An arginine on a β-strand of the target, a bacterial histidine kinase, stood out in this binding site, with side chains from several parts of a nanobody gathered around it. All structures and mutation effects described here came from computation, and none was measured experimentally.

Target sequence: MSELRELARGIHPAILTEEGLGAAVESAAGRSAVPVQVHIDLNGRMPEPVEATAYFVVTESLANVAKYAHASSVRVEVARRDGTLHVEVSDDGQGGADIGRGSGLRGLEDRVAAVGGRLRIESPMGNGTRVVAEIPSDA

Starting nanobody, numbered sequentially along the chain: QVQLQESGGGLVQAGGSLRLSCAVSGITFSDYKFYWYRQAPGKQRELVAIILRSGSTYYADSAKGRFTISRDNTKNTVYLQMDNLKPEDTAVYYCNAFTLTSDYWGQGTQVTVSS

A model of the two together, with the target as the first chain:
């Protein structure tokens, strides 16, 4: 288990603070055992709670892929559009995520809501899992 | 069938107060988070307030200190108490029930604040 993942749960990694959300996401994706395609479309910095929450969505989703999905690939999109930060993590795995148990999705949802955002999940059996967060980015 | 019915809107003078209600049926109320959004003519819909299942709340900057969201799990109703209203608060206000997999909207109630 990565020390960086443990630090991200309790404090910001230095790359997020110093280099921003895009660099932090690319770093997290590079550590994934499952191949990750990353698309970043960000312009400037956002308030610390927004960046931290978005980063947490990505890292927790990648951890779930590693633990549960049996996926061959993952796509991560992070884009800021009209005052809203869009974060999406999609895998091509087995789907059927247990929304009520074991995956941390309820805690992730609550954390996203605490910064004014919304978290959606689509995980039909046999058709991968798609996690989408939309977070107001203009604090 | 899921229904969210807003009420309590109307015309009010600046500095006044309104209490919006959202009566909810067709879902297990205690399993949902509830949102209030508003949309003024010609503007995008914007978040006003959130109440979590736990009762914890979030407010957009435009609402902080003036608006209070609450829920009554025994009446299956969500409220938005709006105080010290300003002309800028004029909008249609929408109640929204949300979970990770479900997203239900009311039809909205008009709030008009005159100067």
């Amino acid at each position: 288990m990565s020390e960086l993942r443990e630090l991200a749960r309790g404090i910001h990694p230095a790359i997020l603070t110093e280099e921003g959300l895009g660099a932090a996401v690319e770093s997290a994706a590079g550590r994934s055992a499952v191949p990750v395609q990353v698309h970043i479309d960000l312009n400037g910095r956002m308030p610390e709670p927004v960046e931290a929450t978005a980063y947490f969505v990505v890292t927790e989703s990648l951890a779930n892929v590693a633990k549960y999905a049996h996926a061959s690939s993952v796509r991560v999109e992070v884009a800021r559009r009209d005052g809203t930060l869009h974060v999406e993590v999609s895998d091509d795995g087995q789907g059927g995520a247990d929304i009520g148990r074991g995956s941390g999705l309820r805690g992730l949802e609550d954390r996203v809501a605490a910064v004014g955002g919304r978290l959606r999940i689509e995980s039909p059996m046999g058709n991968g899992t798609r996690v989408v967060a939309e977070i107001p980015s203009d604090a | 069938q899921v229904q969210l019915q807003e009420s309590g809107g109307g015309l009010v003078q600046a500095g006044g107060s309104l209490r919006l209600s959202c009566a909810v049926s067709g879902i297990t109320f205690s399993d949902y988070k509830f949102y209030w959004y508003r949309q003024a003519p010609g503007k995008q819909r914007e978040l006003v307030a959130i109440i979590l299942r736990s009762g914890s709340t979030y407010y957009a900057d435009s609402a902080k200190g003036r608006f209070t969201i609450s829920r009554d799990n025994t009446k299956n109703t969500v409220y938005l108490q709006m105080d010290n209203l300003k002309p800028e608060d004029t909008a249609v206000y929408y109640c929204n029930a949300f979970t990770l997999t479900s997203d239900y909207w009311g039809q909205g109630t008009q709030v008009t604040v005159s100067s």

That arginine, Arg118, formed a salt bridge with the binder's Asp103, hydrogen-bonded to its Tyr37 and Asn96, and lay against its Tyr35 and Phe98. Nearby, Leu100 of the binder's CDR3 sat in a hydrophobic patch made of target Ile99, Leu105, Leu119 and Ile121. A target helix carrying Arg106, Glu109, Asp110 and Ala113 faced CDR1 and CDR2. Each round was compared with the reference, the best design up to that point.

Round 1 made F98G in CDR3, and the variant was predicted to bind more tightly. The phenylalanine had rested on target Arg118, Leu119 and Arg120, whereas glycine only grazed Glu109 and Arg118. The binder also lost the hydrogen bond from Tyr35 to target Gly117 and the contact of Tyr58 with target Ala114. These losses did not explain the gain, but F98G was carried forward.

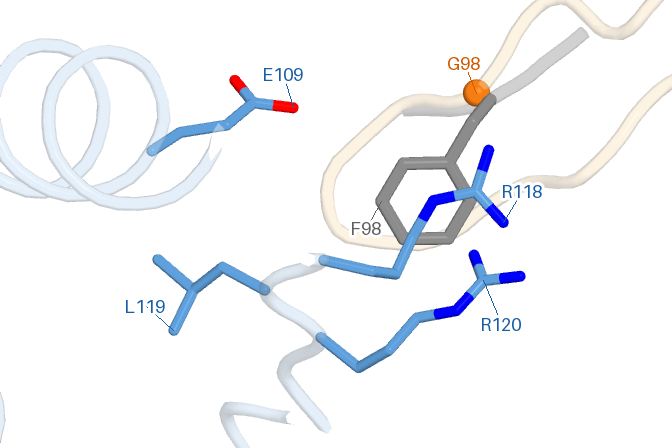
F98G, with the old side chain in gray, the new residue in orange, and target Glu109, Arg118, Leu119 and Arg120 in blue. The close-ups each come from a single predicted structure, whose polar contacts are dashed; the text counts only contacts that most of the models share.

Round 2 tried L100M in CDR3, which left predicted affinity about the same. Methionine covered the same hydrophobic patch, kept the backbone-to-backbone hydrogen bond with target Ile121 and also reached Arg106. One flexible nonpolar side chain apparently served as well as the other, and the reference kept leucine.

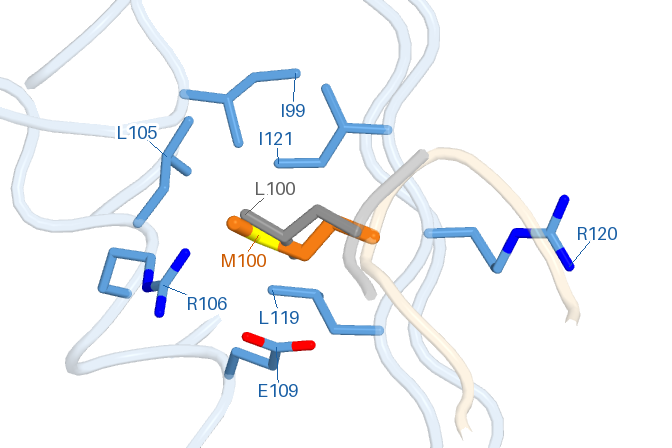
L100M among target Ile99, Leu105, Arg106, Glu109, Leu119 and Ile121.

In round 3, L100N ranked far worse. The calculation could not place this variant reliably on the target, so its contacts were unknown. Asparagine is close to leucine in size but polar, and burying its amide among the target's leucines and isoleucines would probably be costly. The mutation was dropped.

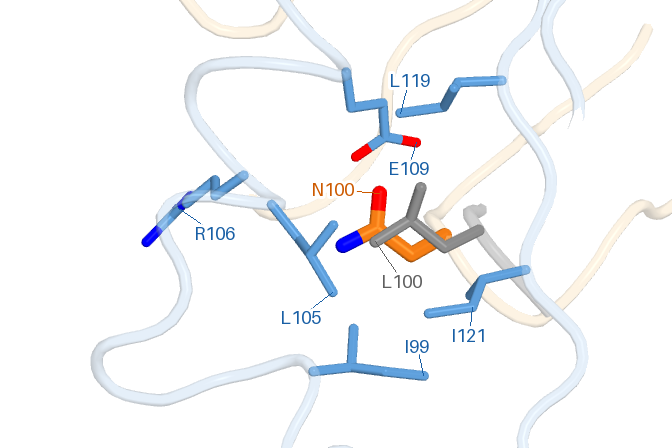
L100N laid onto the reference pose, near target Ile99, Leu105, Leu119 and Ile121.

Round 4 introduced I50N in CDR2 and was favored by the calculation. Isoleucine had lain against target Ala113 and Gly116, where the helix gives way to a loop, while asparagine hydrogen-bonded to the Ala113 backbone. Helix ends often expose backbone groups, which may be why a small polar side chain suited this spot. Binder Tyr35 also regained its bond to target Gly117, and binder Tyr58 met target Ala139. The reference now carried F98G and I50N.

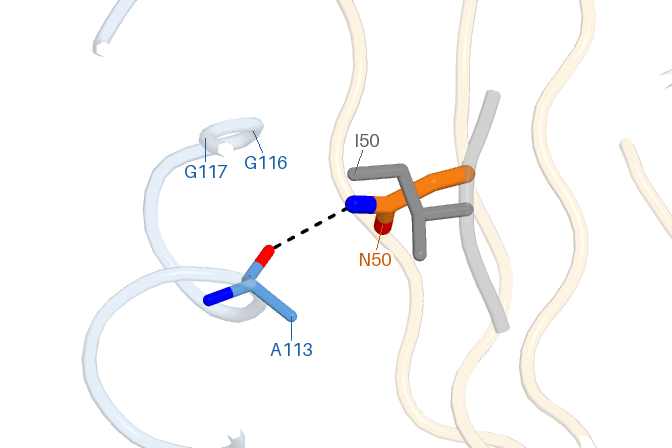
I50N beside target Ala113, Gly116 and Gly117.

Round 5 repeated L100M on this new background, and the ranking hardly moved. Methionine preserved leucine's contacts and added a hydrogen bond from its backbone to target Glu109, while binder Tyr58 shifted from target Ala139 to Ala114. The two residues again looked interchangeable, and leucine stayed.

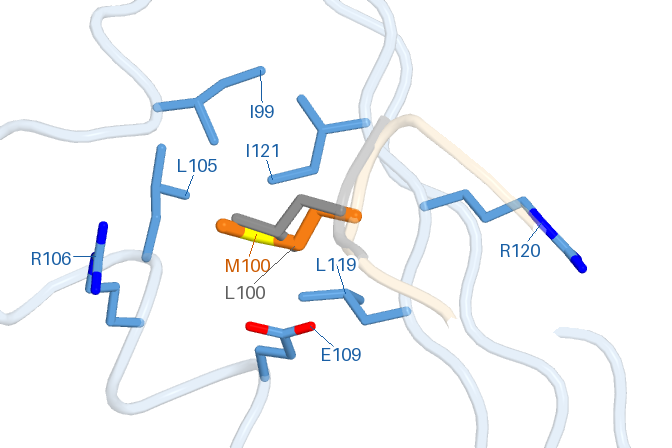
L100M with target Ile99, Leu105, Glu109, Leu119 and Ile121 around it.

With S30D in CDR1, round 6 made no appreciable difference to predicted binding. Neither serine nor aspartate had a lasting contact with the target, so the added charge presumably had little to act on. Binder Tyr58 lost its contact with target Ala139 at no evident cost. The reference was unchanged.

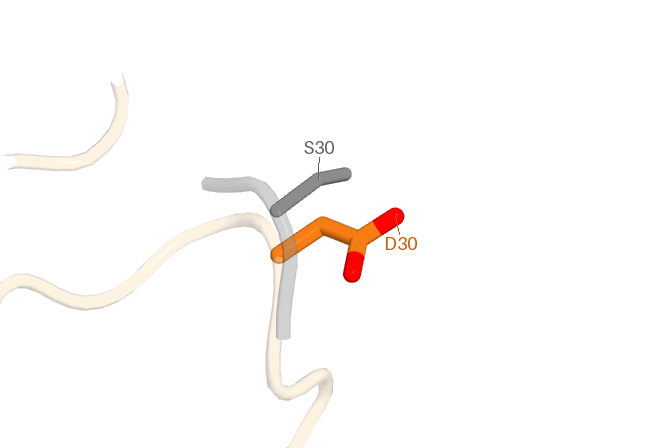
S30D, with no target residue close enough to be drawn.

Round 7 tested Y35L in CDR1, and predicted affinity fell steeply. The tyrosine had done two jobs, leaning on target Arg118 and hydrogen-bonding to the Gly117 backbone. No dependable model of the new complex emerged, but leucine has neither a flat ring nor a hydroxyl, a likely reason for the fall. Tyr35 was retained.

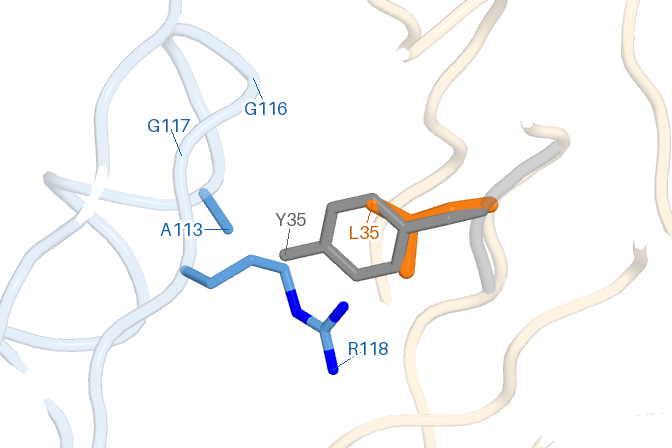
Y35L superimposed on the reference pose, with target Ala113, Gly116, Gly117 and Arg118.

N50L, in round 8, was predicted to weaken binding greatly. It removed the side chain that hydrogen-bonded to the backbone of target Ala113, and the binder's placement became uncertain. The lost bond was probably only part of the cause, since isoleucine had been tolerated here without it. Leucine branches farther from the backbone and may have fitted poorly against the helix end. Asn50 remained.

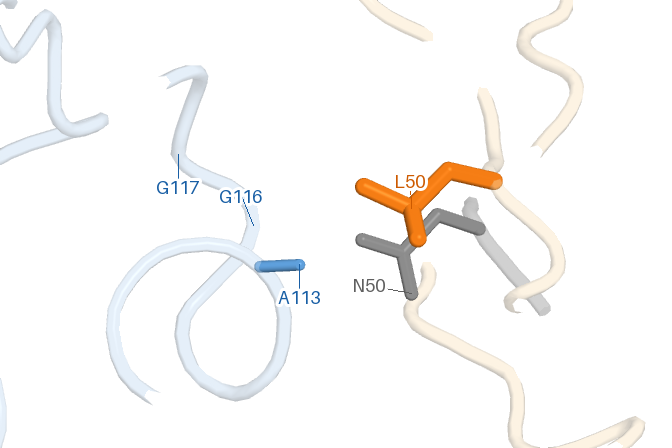
N50L next to target Ala113, Gly116 and Gly117.

Round 9 made Y35E, which the calculation strongly disfavored. A glutamate might seem a natural partner for target Arg118, yet the variant had no well-defined binding mode. Together with Y35L, this suggested that the position depended on tyrosine's ring and its reach to the target's Gly117 backbone. The mutation was discarded.

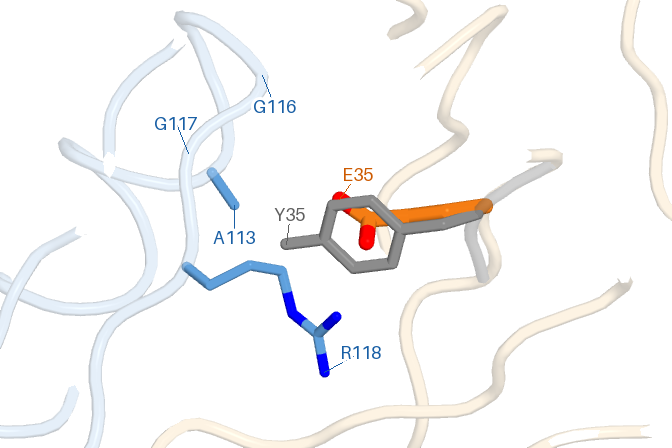
Y35E laid onto the reference pose, facing target Gly116, Gly117 and Arg118.

In round 10, the CDR2 mutation L52Y gave a variant predicted to bind far more weakly. Leucine had sat against target Ala113, and the tyrosine variant could not be positioned with any certainty. A large, rigid ring may have had too little room so close to the helix. The reference kept Leu52.

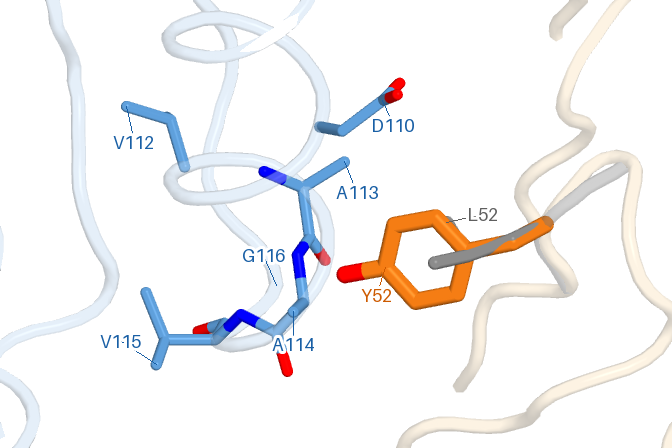
L52Y overlaid on the reference pose, by target Asp110, Val112, Ala113 and Ala114.

Round 11 tried L100R, and predicted affinity fell. Arginine kept the backbone bond to target Ile121 and much of the packing, and it gained a salt bridge and a backbone hydrogen bond with Glu109. However, it lost contact with target Ile99 and brought a positive charge near Arg106. Its long aliphatic stem may explain why it fared better than asparagine, while the charge probably cost more than the salt bridge returned. Leu100 stayed.

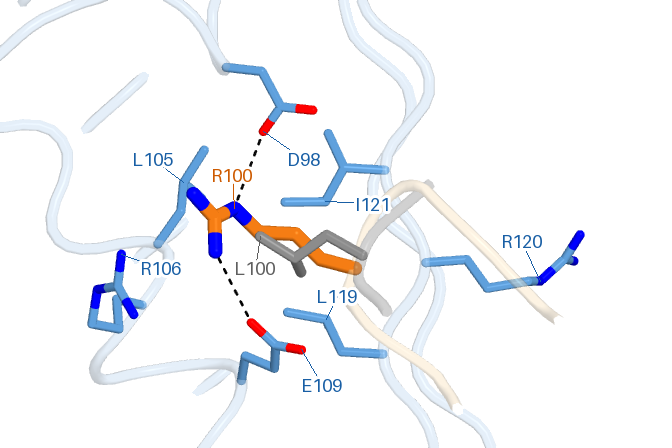
L100R among target Leu105, Arg106, Glu109, Leu119 and Ile121.

Round 12 introduced K33L in CDR1, a mutation predicted to strengthen binding. Lysine had formed a salt bridge with target Glu109 and touched Ala113, whereas leucine rested against Glu109. Binder Arg53 now took up a salt bridge with that glutamate, and binder Leu52 gained contact with target Asp110. The benefit plausibly came from adding nonpolar packing while a neighbor supplied the charge. K33L joined F98G and I50N in the reference.

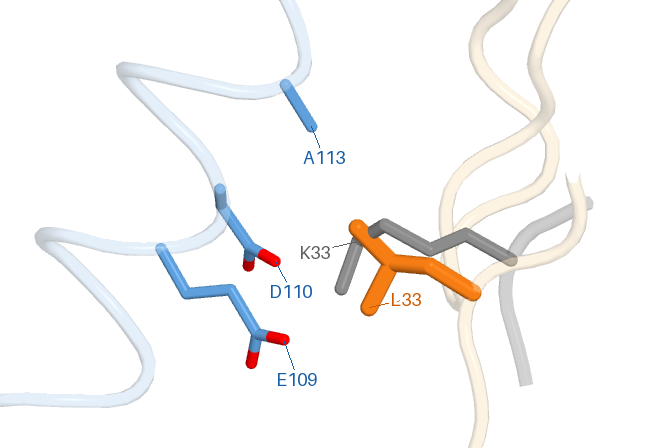
K33L opposite target Glu109, Asp110 and Ala113.

T28I in CDR1, tested in round 13, ranked about level with the reference. Threonine had made no persistent contact, and isoleucine merely brushed target Arg101. The position seemed too peripheral for extra hydrophobic surface to matter, and the mutation was not kept.

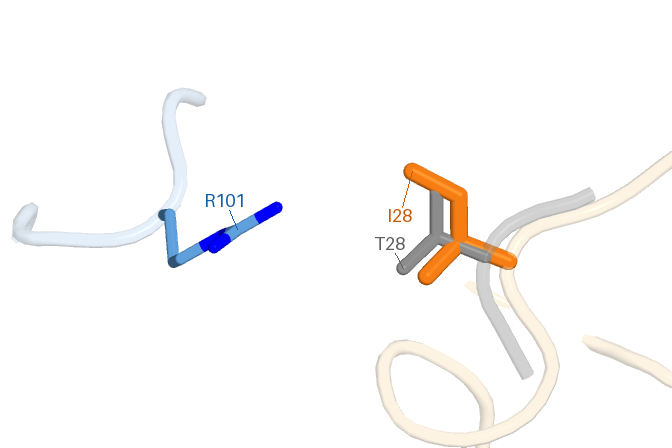
T28I near target Arg101.

Round 14 combined N50S, T101W and D103Y, and the design ranked far worse. In the reference, binder Asn50 had bonded to the backbone of target Ala113, binder Thr101 had touched target Ile99, and binder Asp103 had formed salt bridges with target Arg118 and Arg120. The variant yielded no trustworthy complex. A shorter polar side chain, a bulky indole or the lost charge could each have contributed, and their effects could not be separated. None was carried forward.

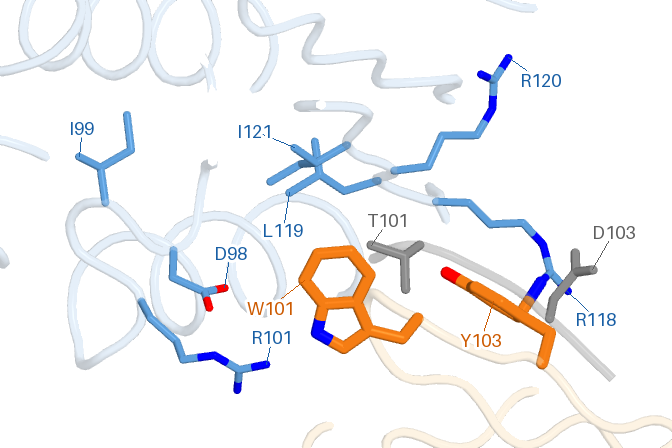
T101W and D103Y with target Ile99, Arg101, Arg118 and Arg120.

Round 15 combined S30D, G98F and L100M, and predicted affinity rose. Binder Asp30 still had no stable partner. The restored Phe98 lay across target Arg118, Leu119 and Arg120, a stretch that glycine had scarcely reached. Met100 kept leucine's contacts, adding packing with target Arg106 and a backbone hydrogen bond to Glu109, and binder Tyr58 met target Ala114. S30D and L100M had each been neutral earlier, which made the ring a tempting explanation. Yet removing it had helped in round 1, and no mutation was isolated on this background, so the gain belonged to the set. All three were kept.

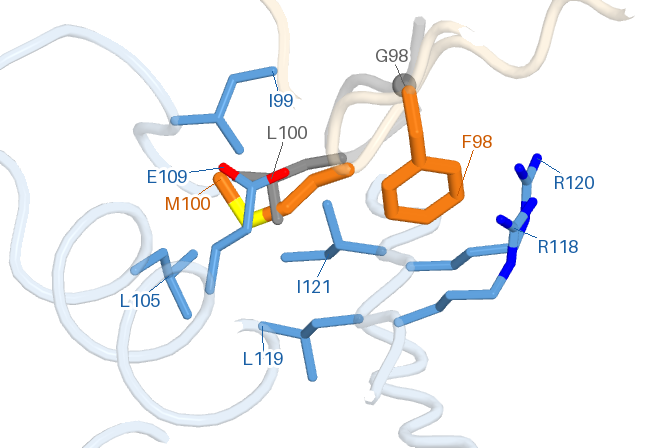
G98F and L100M against target Ile99, Leu105, Glu109, Arg118, Leu119, Arg120 and Ile121.

This design was the best overall and ranked far better than the start, with a confidently modelled interface. Because position 98 had returned to phenylalanine, its net mutations were S30D, K33L, I50N and L100M.

Final sequence: QVQLQESGGGLVQAGGSLRLSCAVSGITFDDYLFYWYRQAPGKQRELVANILRSGSTYYADSAKGRFTISRDNTKNTVYLQMDNLKPEDTAVYYCNAFTMTSDYWGQGTQVTVSS

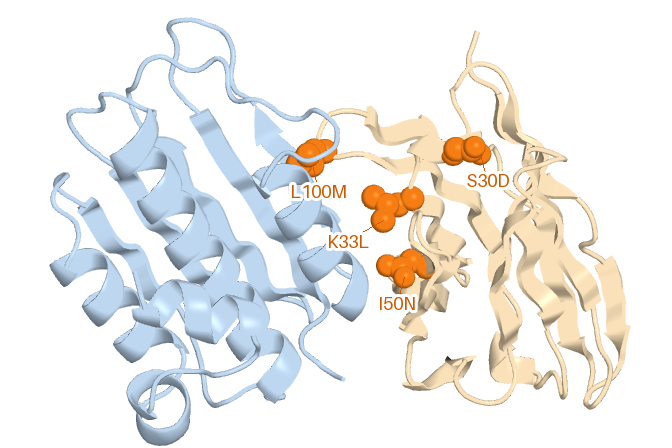
The whole final complex, with the target in pale blue, the binder in pale orange and side chains that differ from the start as orange spheres.

Overall, the predictions favored a binder that surrounded target Arg118 and covered the neighboring hydrophobic patch. For the arginine, that meant tyrosine at binder position 35, accompanied by hydrogen bonds from Tyr37 and Asn96 and the negative charge of Asp103, although those three were never varied alone. Binder Phe98 packed there in the best design, but its value appeared to depend on the surrounding sequence. For the patch, leucine or methionine was favored at binder position 100, with its backbone paired to target Ile121.

Along the target helix, the calculation preferred asparagine at binder position 50 to bond with the backbone, and leucines at 33 and 52, with binder Arg53 pairing with target Glu109 and Asp110. Single changes at binder positions 28 and 30 mattered little. The predictions argued against polar or positively charged side chains at 100, leucine or glutamate at 35, leucine at 50 and a bulky tyrosine at 52.